# Reading an antibody interface on a bacterial amidase

The target is a bacterial protein containing an N-acetylmuramoyl-L-alanine amidase domain, a family known for cleaving cell-wall peptidoglycan.

Target sequence: MRKINKIIVHCSDSDIEAHQDISVIDYWHRERGFAMVGYHYFITWDGTIQKGRDLERVGAHCVGQNADSIGICLGGRHKFTKVQFTTLKALLFDLITRFNLRTTDVYPHNHFDKNKTCPNFDLDKI

The binder is an antibody Fv, starting from: VH: QVQLQQPGAELVKPGASVKVSCKASGYTSTFVRIYWVKQRPGQGLEWIGRIDLDDGDTNYNQKFKGKATLTVDKSSSTAYMQLSSLTSEDSAVYYCAIRVGPTPMLFMYWGQGTSVTVSS VL: DIVMTQSQKFMSTSVGDRVSVTCKASQNVLKVLAWYQQKPGQSPKALIYSASNRFSGVPDRFTGSGSGTDFTLTISNVQSEDLAEYFCQQYGTDQYTFGAGTKLELK

Computed backbone of the complex, before any changes:
């Protein structure tokens, strides 16, 4: 198992309903030249967790941070649901416990990329 | 079992308005979308708009802006579609449809339809 | 809006046959396409989502295929209860559109 030091939270940057589907994200990432979707988890508007890359695999979701992180993406740009946030919190609790992390080891994407608004919600307030 | 209940028929006069209900039951999801679809006799299907049951957020077919107004009563799990300034072109069957759960399909389950007849 | 074209309005078939209903999108919709079945006097019923996935309870003789702009619904071993109208529908944008429908009739 690779060492996991942090979790990075993203959004898909789309409010199109059909994009609430990791297979669409996978298509976009393959078009960019990735082998598959860059995230480890995707959370749809209805709160469903869809698996991306296996956790043993290094992600492709945050330049310079992929080697020791887990990438979680929420479907949405400006619309996010209460059940998405409930599911995110439960998933974070599981991963924090599993990898002996702290709540301070969870970051929004824009922490590492100051020119972005991703994930387009305040992680501290959910 | 997911069910959508609509009134069977509405007879209305030209220039009037009609409000069609769609009561949803038999689902457990907290995120639910209701869609409205028009079908004139012997013709195809035309999407009118969508409303979210939890917060009333809407999206309309541009062709129906000003014609259709969607609302919800969250406490009764009921969506409403109001059609205004009715003409004979509005005579049709109007379906509600619902999306529940994780399946990436919009119109999973359909109501039986409400037949709206606009006549003098 | 994305125009969905079902070029055949009617198709004649017999029980036991294999029939294919086609649908063409005016723009690339990836695989974001659904199929619906409607029998006379009834509401539409979900068949296929994401071009090729059967909705719950749909018999495996219904097969969806295609991507981009060209899509096909294939019914193998046609049964009498399959005689209905079939609509394709794209949901790749926030302006959802249907094809005009294809009626499957007994020969």
């Amino acid at each position: 198992m690779r060492k996991i030091n942090k979790i990075i939270v993203h959004c898909s940057d789309s409010d199109i309903e059909a994009h609430q589907d990791i297979s669409v994200i996978d298509y976009w990432h393959r078009e960019r030249g990735f082998a598959m979707v860059g995230y480890h988890y995707f959370i749809t508007w209805d709160g469903t967790i869809q698996k991306g890359r296996d956790l043993e695999r290094v992600g492709a979701h945050c330049v310079g941070q992929n080697a020791d992180s887990i990438g979680i993406c929420l479907g949405g740009r400006h619309k996010f649901t209460k059940v998405q946030f409930t599911t995110l919190k439960a998933l974070l609790f599981d991963l924090i416990t599993r990898f002996n992390l702290r709540t301070t080891d969870v970051y929004p994407h824009n922490h590492f990329d100051k020119n972005k608004t991703c994930p387009n919600f305040d992680l501290d307030k959910i | 079992q997911v069910q959508l209940q609509q009134p069977g028929a509405e007879l209305v006069k030209p220039g009037a308005s009609v409000k069609v209900s769609c009561k949803a039951s038999g689902y457990t999801s907290t995120f639910v979308r209701i869609y409205w679809v028009k079908q004139r006799p012997g013709q195809g299907l035309e999407w009118i708009g969508r409303i979210d049951l939890d917060d009333g957020d809407t999206n309309y077919n541009q062709k129906f802006k000003g014609k259709a107004t969607l609302t919800v009563d969250k406490s009764s799990s009921t969506a409403y579609m109001q059609l205004s300034s009715l003409t004979s072109e509005d005579s049709a069957v109007y379906y509600c449809a619902i999306r529940v759960g994780p399946t990436p399909m919009l119109f999973m389950y359909w109501g039986q339809g409400t037949s709206v007849t606009v006549s003098s | 809006d994305i125009v969905m074209t079902q070029s055949q309005k009617f198709m004649s078939t017999s029980v036991g046959d294999r029939v294919s209903v086609t649908c063409k999108a005016s723009q690339n919709v990836l695989k974001v396409l659904a199929w619906y079945q409607q029998k006379p006097g009834q509401s539409p019923k979900a068949l296929i989502y994401s071009a090729s996935n059967r909705f719950s309870g749909v018999p495996d003789r219904f097969t969806g295929s295609g991507s981009g702009t060209d899509f096909t619904l294939t019914i193998s071993n046609v049964q009498s209860e399959d005689l209905a109208e079939y609509f394709c529908q794209q949901y790749g944008t926030d302006q959802y559109t249907f094809g005009a429908g294809t009626k499957l009739e007994l020969k």

The site spans helices, strands and loops. Initially, the heavy chain meets target E17, D21, W45, D46, T48, K79 and T81, while the light chain meets target E17, A18 and Y27. Binder residues are marked heavy or light throughout; unmarked residues are the target's. Numbering is sequential along each chain, rather than by an antibody scheme.

Every structure and binding effect here is computed, not measured. Each variant is built on and compared with the incumbent, the best design so far.

## Contacts across both chains

Variant 1 combines heavy D55E and P102I with light L30F and Y91W. The original residues respectively form a salt bridge with K79 and rest against T48, Y27 and A18. Is this likely to hurt the interaction?

Prediction: Yes, severely. The model cannot place the variant reliably, so there are no new contacts to read. All four side chains grow, which may crowd the interface, but none can be singled out.

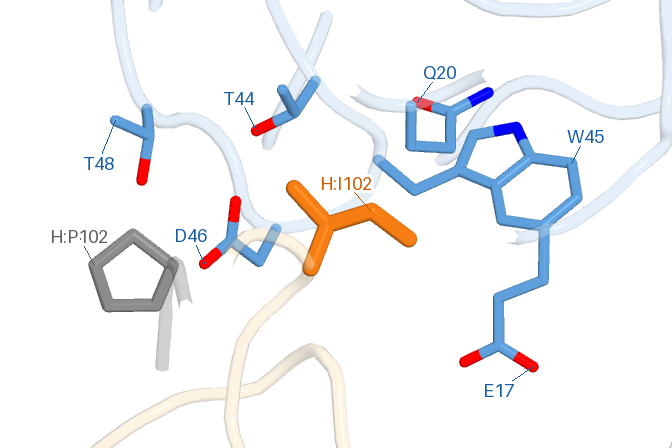
Heavy P102I, laid onto the earlier design's pose near target T44, D46 and T48, with the old side chain gray, the new one orange and target residues blue. Only one of the repeated predictions is pictured each time, with dashes for its possible hydrogen bonds; the discussion ignores those that don't recur across predictions.

Variant 2 makes light L30F and G92Y. The leucine lies against Y27, and the glycine only grazes I16 and H19. Would it outcompete the incumbent?

Prediction: Yes, plausibly, and both mutations carry forward. Light F30 reaches Y27, W28 and E31. Light Y92 packs against H19 and W28, with a backbone hydrogen bond to H19 and another hydrogen bond to W28. Light N28 also bonds to E31. The added rings probably cover this aromatic helical surface well enough to outweigh lost heavy-chain contacts with K79 and T48.

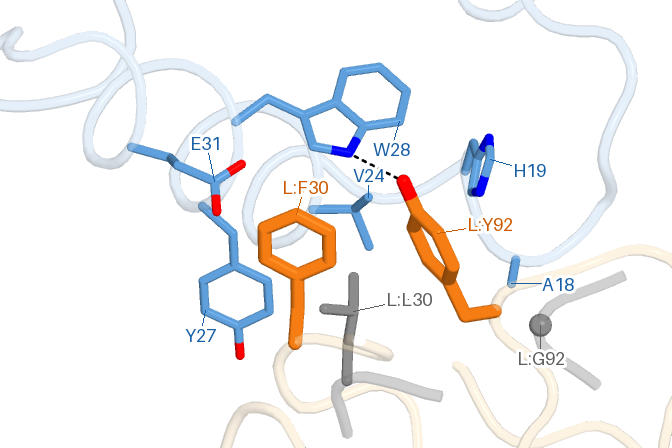
Light G92Y and L30F beside target H19, Y27, W28 and E31.

Variant 3 makes heavy D52F and P102V with light K31S and Y96N. Heavy D52 pairs with K79, heavy P102 brushes D46 and T48, light K31 lies on Y27, and light Y96 now scarcely reaches E17. How well does it bind?

Prediction: Probably better than before, and all four carry forward. Heavy F52 packs against W45 and K79, while heavy D55 regains its salt bridge to K79. Heavy V102 contacts Q20, T44 and D46, and its backbone bonds to D46, perhaps using the amide hydrogen that proline lacks. Light S31 hydrogen-bonds to Y27; light N96 has no lasting contact. The credit cannot be divided among them.

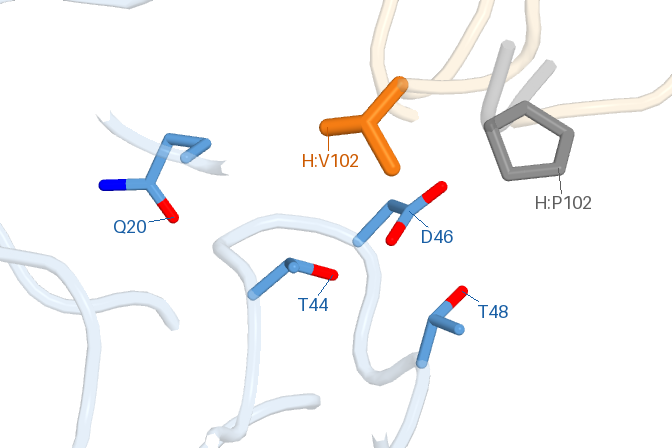
Heavy P102V beside target Q20, T44, D46 and T48.

## Heavy CDR3 and light position 96

Variant 4 makes heavy M105R, F107S and M108Y, at positions with no consistent target contact. Should we expect the interaction to suffer?

Prediction: No, it probably stays the same, and the incumbent remains. The replacements do not engage the target either, which may explain the indifference.

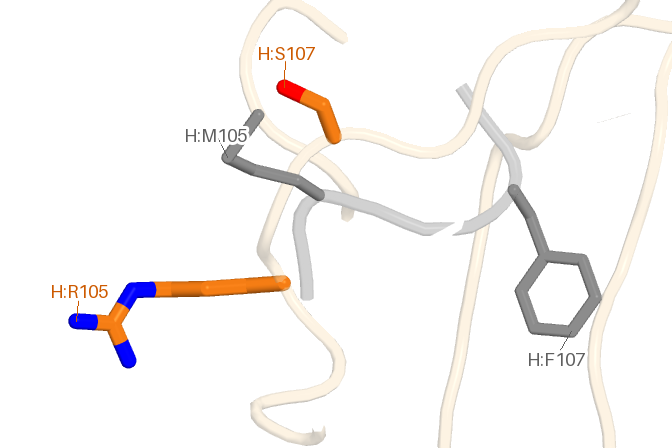
Heavy M105R and F107S, with the old binder laid onto the new pose and no target residue close enough to draw.

Variant 5 pairs heavy M105R with light N96R. Neither old residue holds onto the target. Would it beat the incumbent?

Prediction: Plausibly not; they look evenly matched, so neither mutation is kept. Light R96 forms a salt bridge with E17, while heavy R105 remains unengaged. Heavy R33 and R50 already pair with that glutamate, so another positive charge may add little.

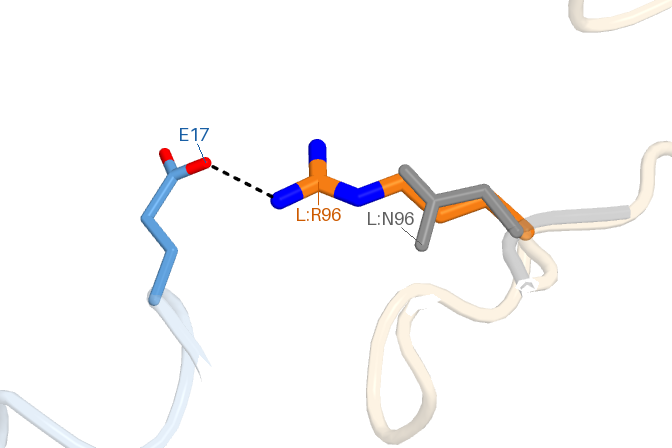
Light N96R beside target E17.

## Around target E17 and the aromatic helix

Variant 6 makes heavy Y35H and light Y92W. The first tyrosine hydrogen-bonds to E17; the second packs against and bonds to H19 and W28. How does binding fare?

Prediction: Probably far less well. Heavy H35 hardly reaches E17. Light W92 rests on H19 and V24 without either hydrogen bond, light F30 loses W28, and the links from light N28 to E31 and heavy D57 to K79 disappear. Tryptophan, bulkier and lacking a hydroxyl, may unsettle this patch, though the histidine could contribute.

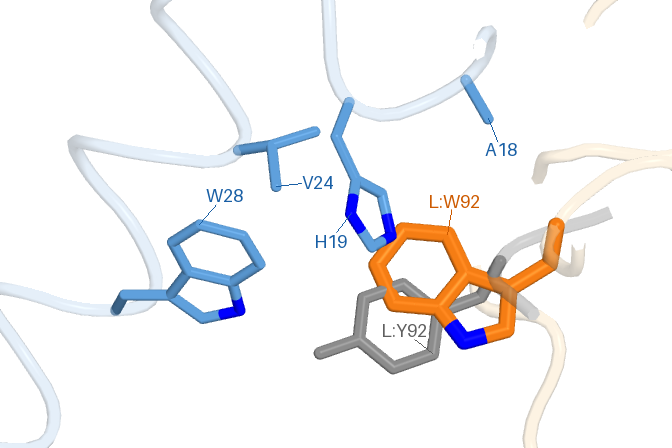
Light Y92W beside target H19, V24 and W28.

Variant 7 makes heavy F52L, D55E and R99T with light Y92R. Heavy F52 covers W45 and K79, heavy D55 pairs with K79, heavy R99 skims E17, and light Y92 holds H19 and W28. Is the interaction likely to be harmed?

Prediction: Yes, greatly. No dependable pose emerges. Removing aromatic rings from two separate patches is a plausible cause, but there are no contacts to confirm it.

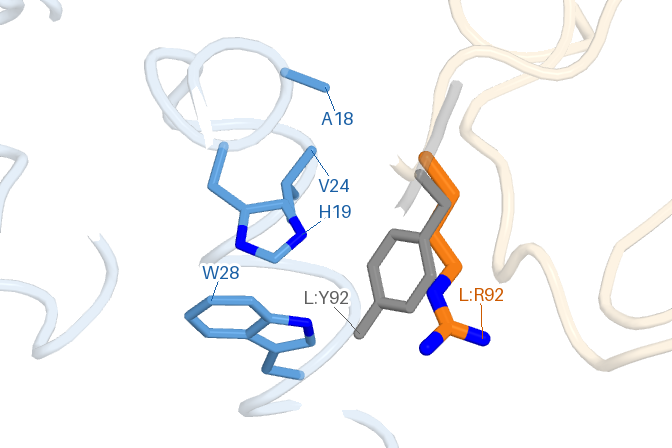
Light Y92R with target H19, V24 and W28.

Variant 8 makes heavy R33S with light S31R and Y92S. The old residues respectively pair with E17, bond to Y27, and hold H19 and W28. Would it outcompete the incumbent?

Prediction: No, it would plausibly lose by a wide margin. Heavy S33 only grazes E17, light R31 lets go of Y27, and light S92 just brushes I16 and H19. Light F30 again loses W28. The serines seem too short to replace either the salt bridge or the ring.

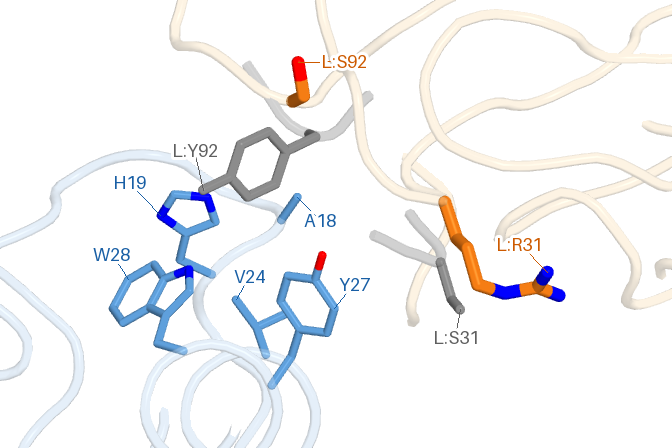
Light Y92S and S31R beside target H19, Y27 and W28.

Variant 9 makes heavy Y35L and light F30I. The tyrosine bonds to E17, and the phenylalanine spans Y27, W28 and E31. How well does it bind afterward?

Prediction: Probably about as well as before; the incumbent stays. Heavy L35 leaves E17, light I30 keeps only Y27, and hydrogen bonds to D46, E31 and Y27 vanish elsewhere. The contacts do not explain this tolerance. Still, the bond from heavy Y35 appears dispensable, which shifts suspicion in variant 6 toward light Y92W.

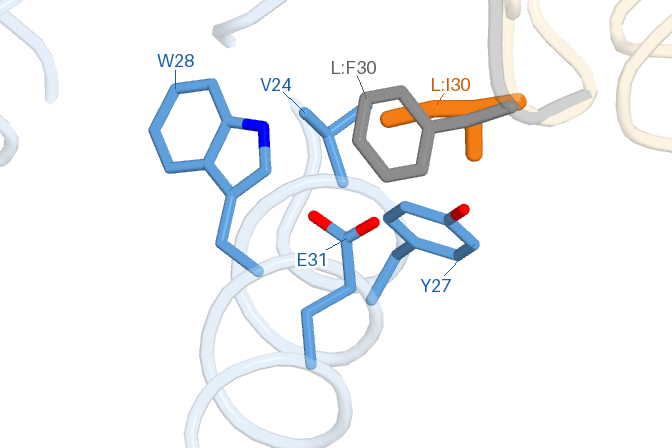
Light F30I beside target Y27, W28 and E31.

Variant 10 makes heavy R33Y, R50K and D55L with light F30Y. Both arginines pair with E17, the aspartate pairs with K79, and the phenylalanine spans Y27, W28 and E31. Is this likely to weaken the interaction?

Prediction: Yes, sharply. Heavy K50 keeps its salt bridge and light Y30 adds a hydrogen bond to E31. However, heavy Y33 merely packs against E17, heavy L55 releases K79, and heavy F52 loses W45 and K79. The lost charge pairs and packing probably dominate.

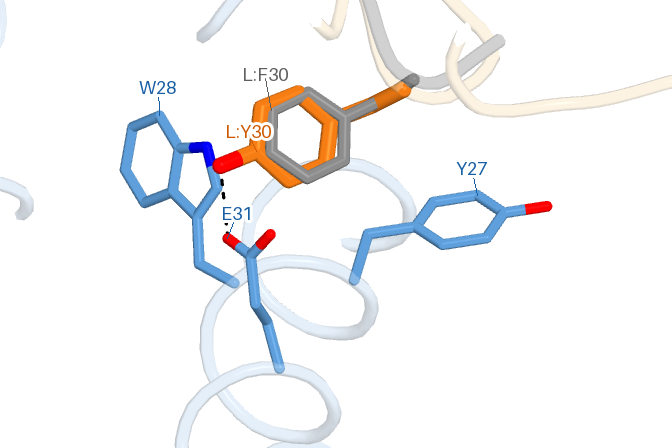
Light F30Y beside target Y27, W28 and E31.

## Heavy CDR3 and the light-chain loops

Variant 11 combines heavy M105R and F107S with light N96R. None of the old residues steadily contacts the target. Would it beat the incumbent?

Prediction: Yes, plausibly, and all three carry forward. Light R96 pairs with E17. Heavy T103 now hydrogen-bonds to D21 and, through a backbone bond, to Q50, while heavy V102 gains T48 but loses its bond to D46. Only heavy F107S separates this from variant 5. Since that serine does not engage the target, it may act by letting the loop resettle. It brings no gain in variant 4, so its value seems to depend on context.

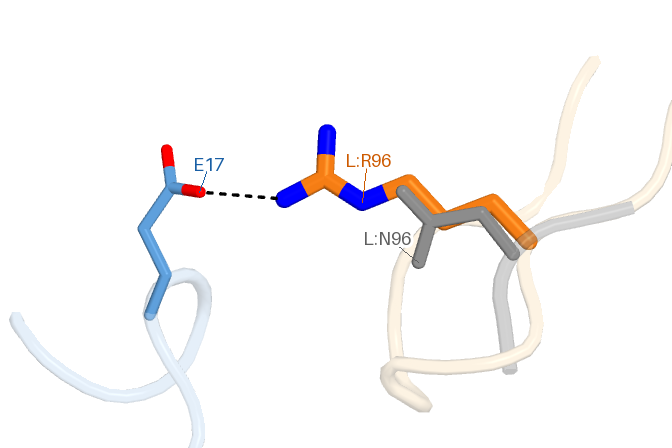
Light N96R beside target E17.

Variant 12 makes heavy V102A and T103I with light F30D. The valine contacts T44, D46 and T48, the threonine bonds to D21 and Q50, and the phenylalanine spans Y27, W28 and E31. How well does this one bind?

Prediction: Probably about as well, so the incumbent holds. Heavy A102 skims T48, heavy I103 packs against D21, and light D30 retains only Y27. Light N28 gains a bond to Y27, but the contacts leave the even result largely unexplained.

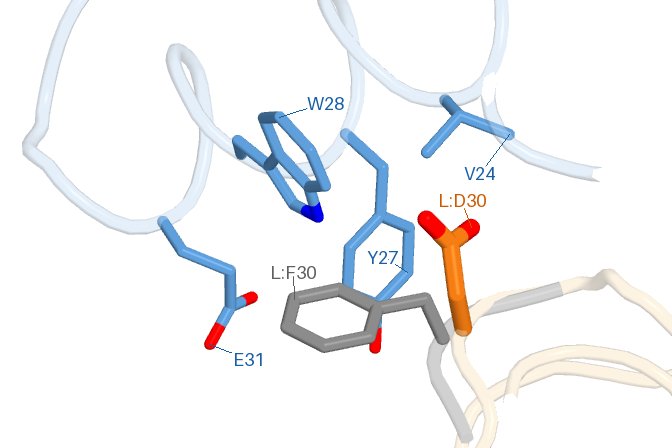
Light F30D beside target Y27, W28 and E31.

## Target K79 and the wider interface

Variant 13 makes heavy R50H and D57E, whose original residues form salt bridges with E17 and K79 respectively. Is the interaction likely to suffer?

Prediction: Yes, badly. Heavy E57 still pairs with K79, but heavy H50 loses E17. The pose shifts, and heavy CDR3 releases T48, D21 and Q50. Histidine, shorter and mostly neutral, probably cannot stand in for arginine, although the longer glutamate might also displace the binder.

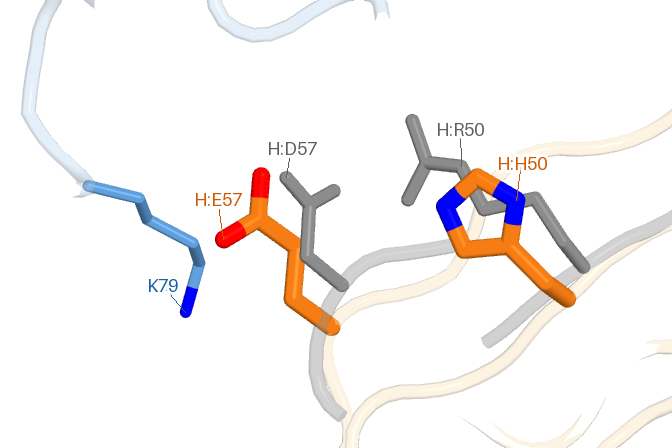
Heavy D57E and R50H, with the old binder laid onto the new pose and target K79 drawn.

Variant 14 makes heavy D55Q with light F30W, Y92Q and D94W. The old residues respectively engage K79, the Y27/W28/E31 patch, H19 with W28, and I16. Would it outcompete the incumbent?

Prediction: No, it would plausibly fall far behind. Its placement is too uncertain to read contacts from. Losing the tyrosine and a charge while adding two bulky rings could each play a part.

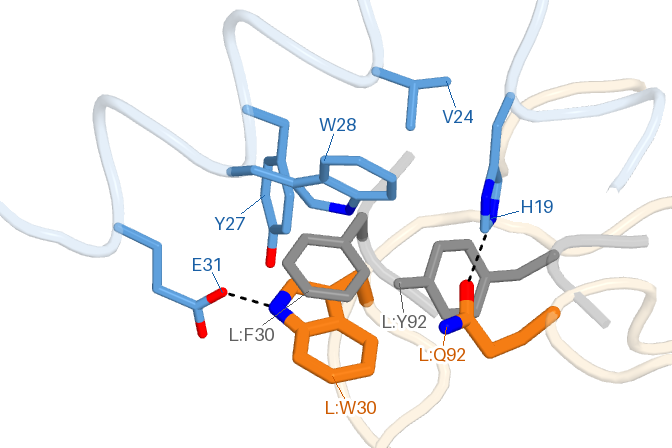
Light Y92Q and F30W with target H19, Y27, W28 and E31.

## What this target wants

Variant 11 is the overall best, with a confidently modelled interface and predicted binding far better than the start. It carries heavy D52F, P102V, M105R and F107S, and light L30F, K31S, G92Y and Y96R.

Its sequence: VH: QVQLQQPGAELVKPGASVKVSCKASGYTSTFVRIYWVKQRPGQGLEWIGRIFLDDGDTNYNQKFKGKATLTVDKSSSTAYMQLSSLTSEDSAVYYCAIRVGVTPRLSMYWGQGTSVTVSS VL: DIVMTQSQKFMSTSVGDRVSVTCKASQNVFSVLAWYQQKPGQSPKALIYSASNRFSGVPDRFTGSGSGTDFTLTISNVQSEDLAEYFCQQYYTDQRTFGAGTKLELK

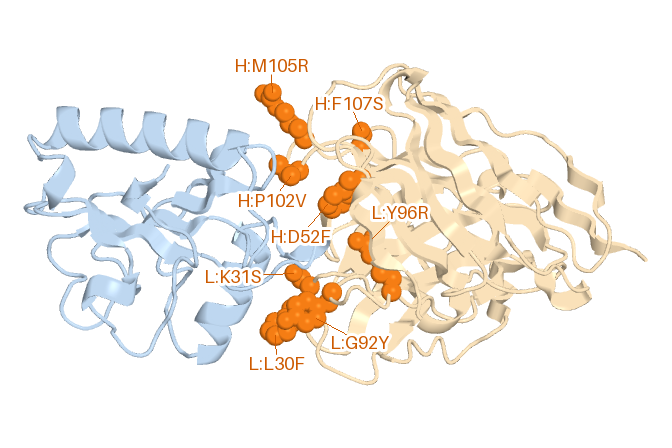
The final complex, with the target pale blue, the binder pale orange and side chains that differ from the start as orange spheres.

The predictions favor tyrosine at light 92, against H19 and W28. Every variant replacing it fares far worse, though each carries other mutations too. Around E17 they favor arginines at heavy 33 and 50, joined by light R96 in combination with heavy R105 and S107. Around W45 and K79 they favor the ring of heavy F52, with aspartates at heavy 55 and 57 to pair with the lysine.

Light F30, heavy Y35, heavy V102 and heavy T103 make contacts but appear more forgiving. The predictions argue against replacing light Y92, stripping charge partners from E17 or K79, and assuming that a larger ring or an extra salt bridge must help.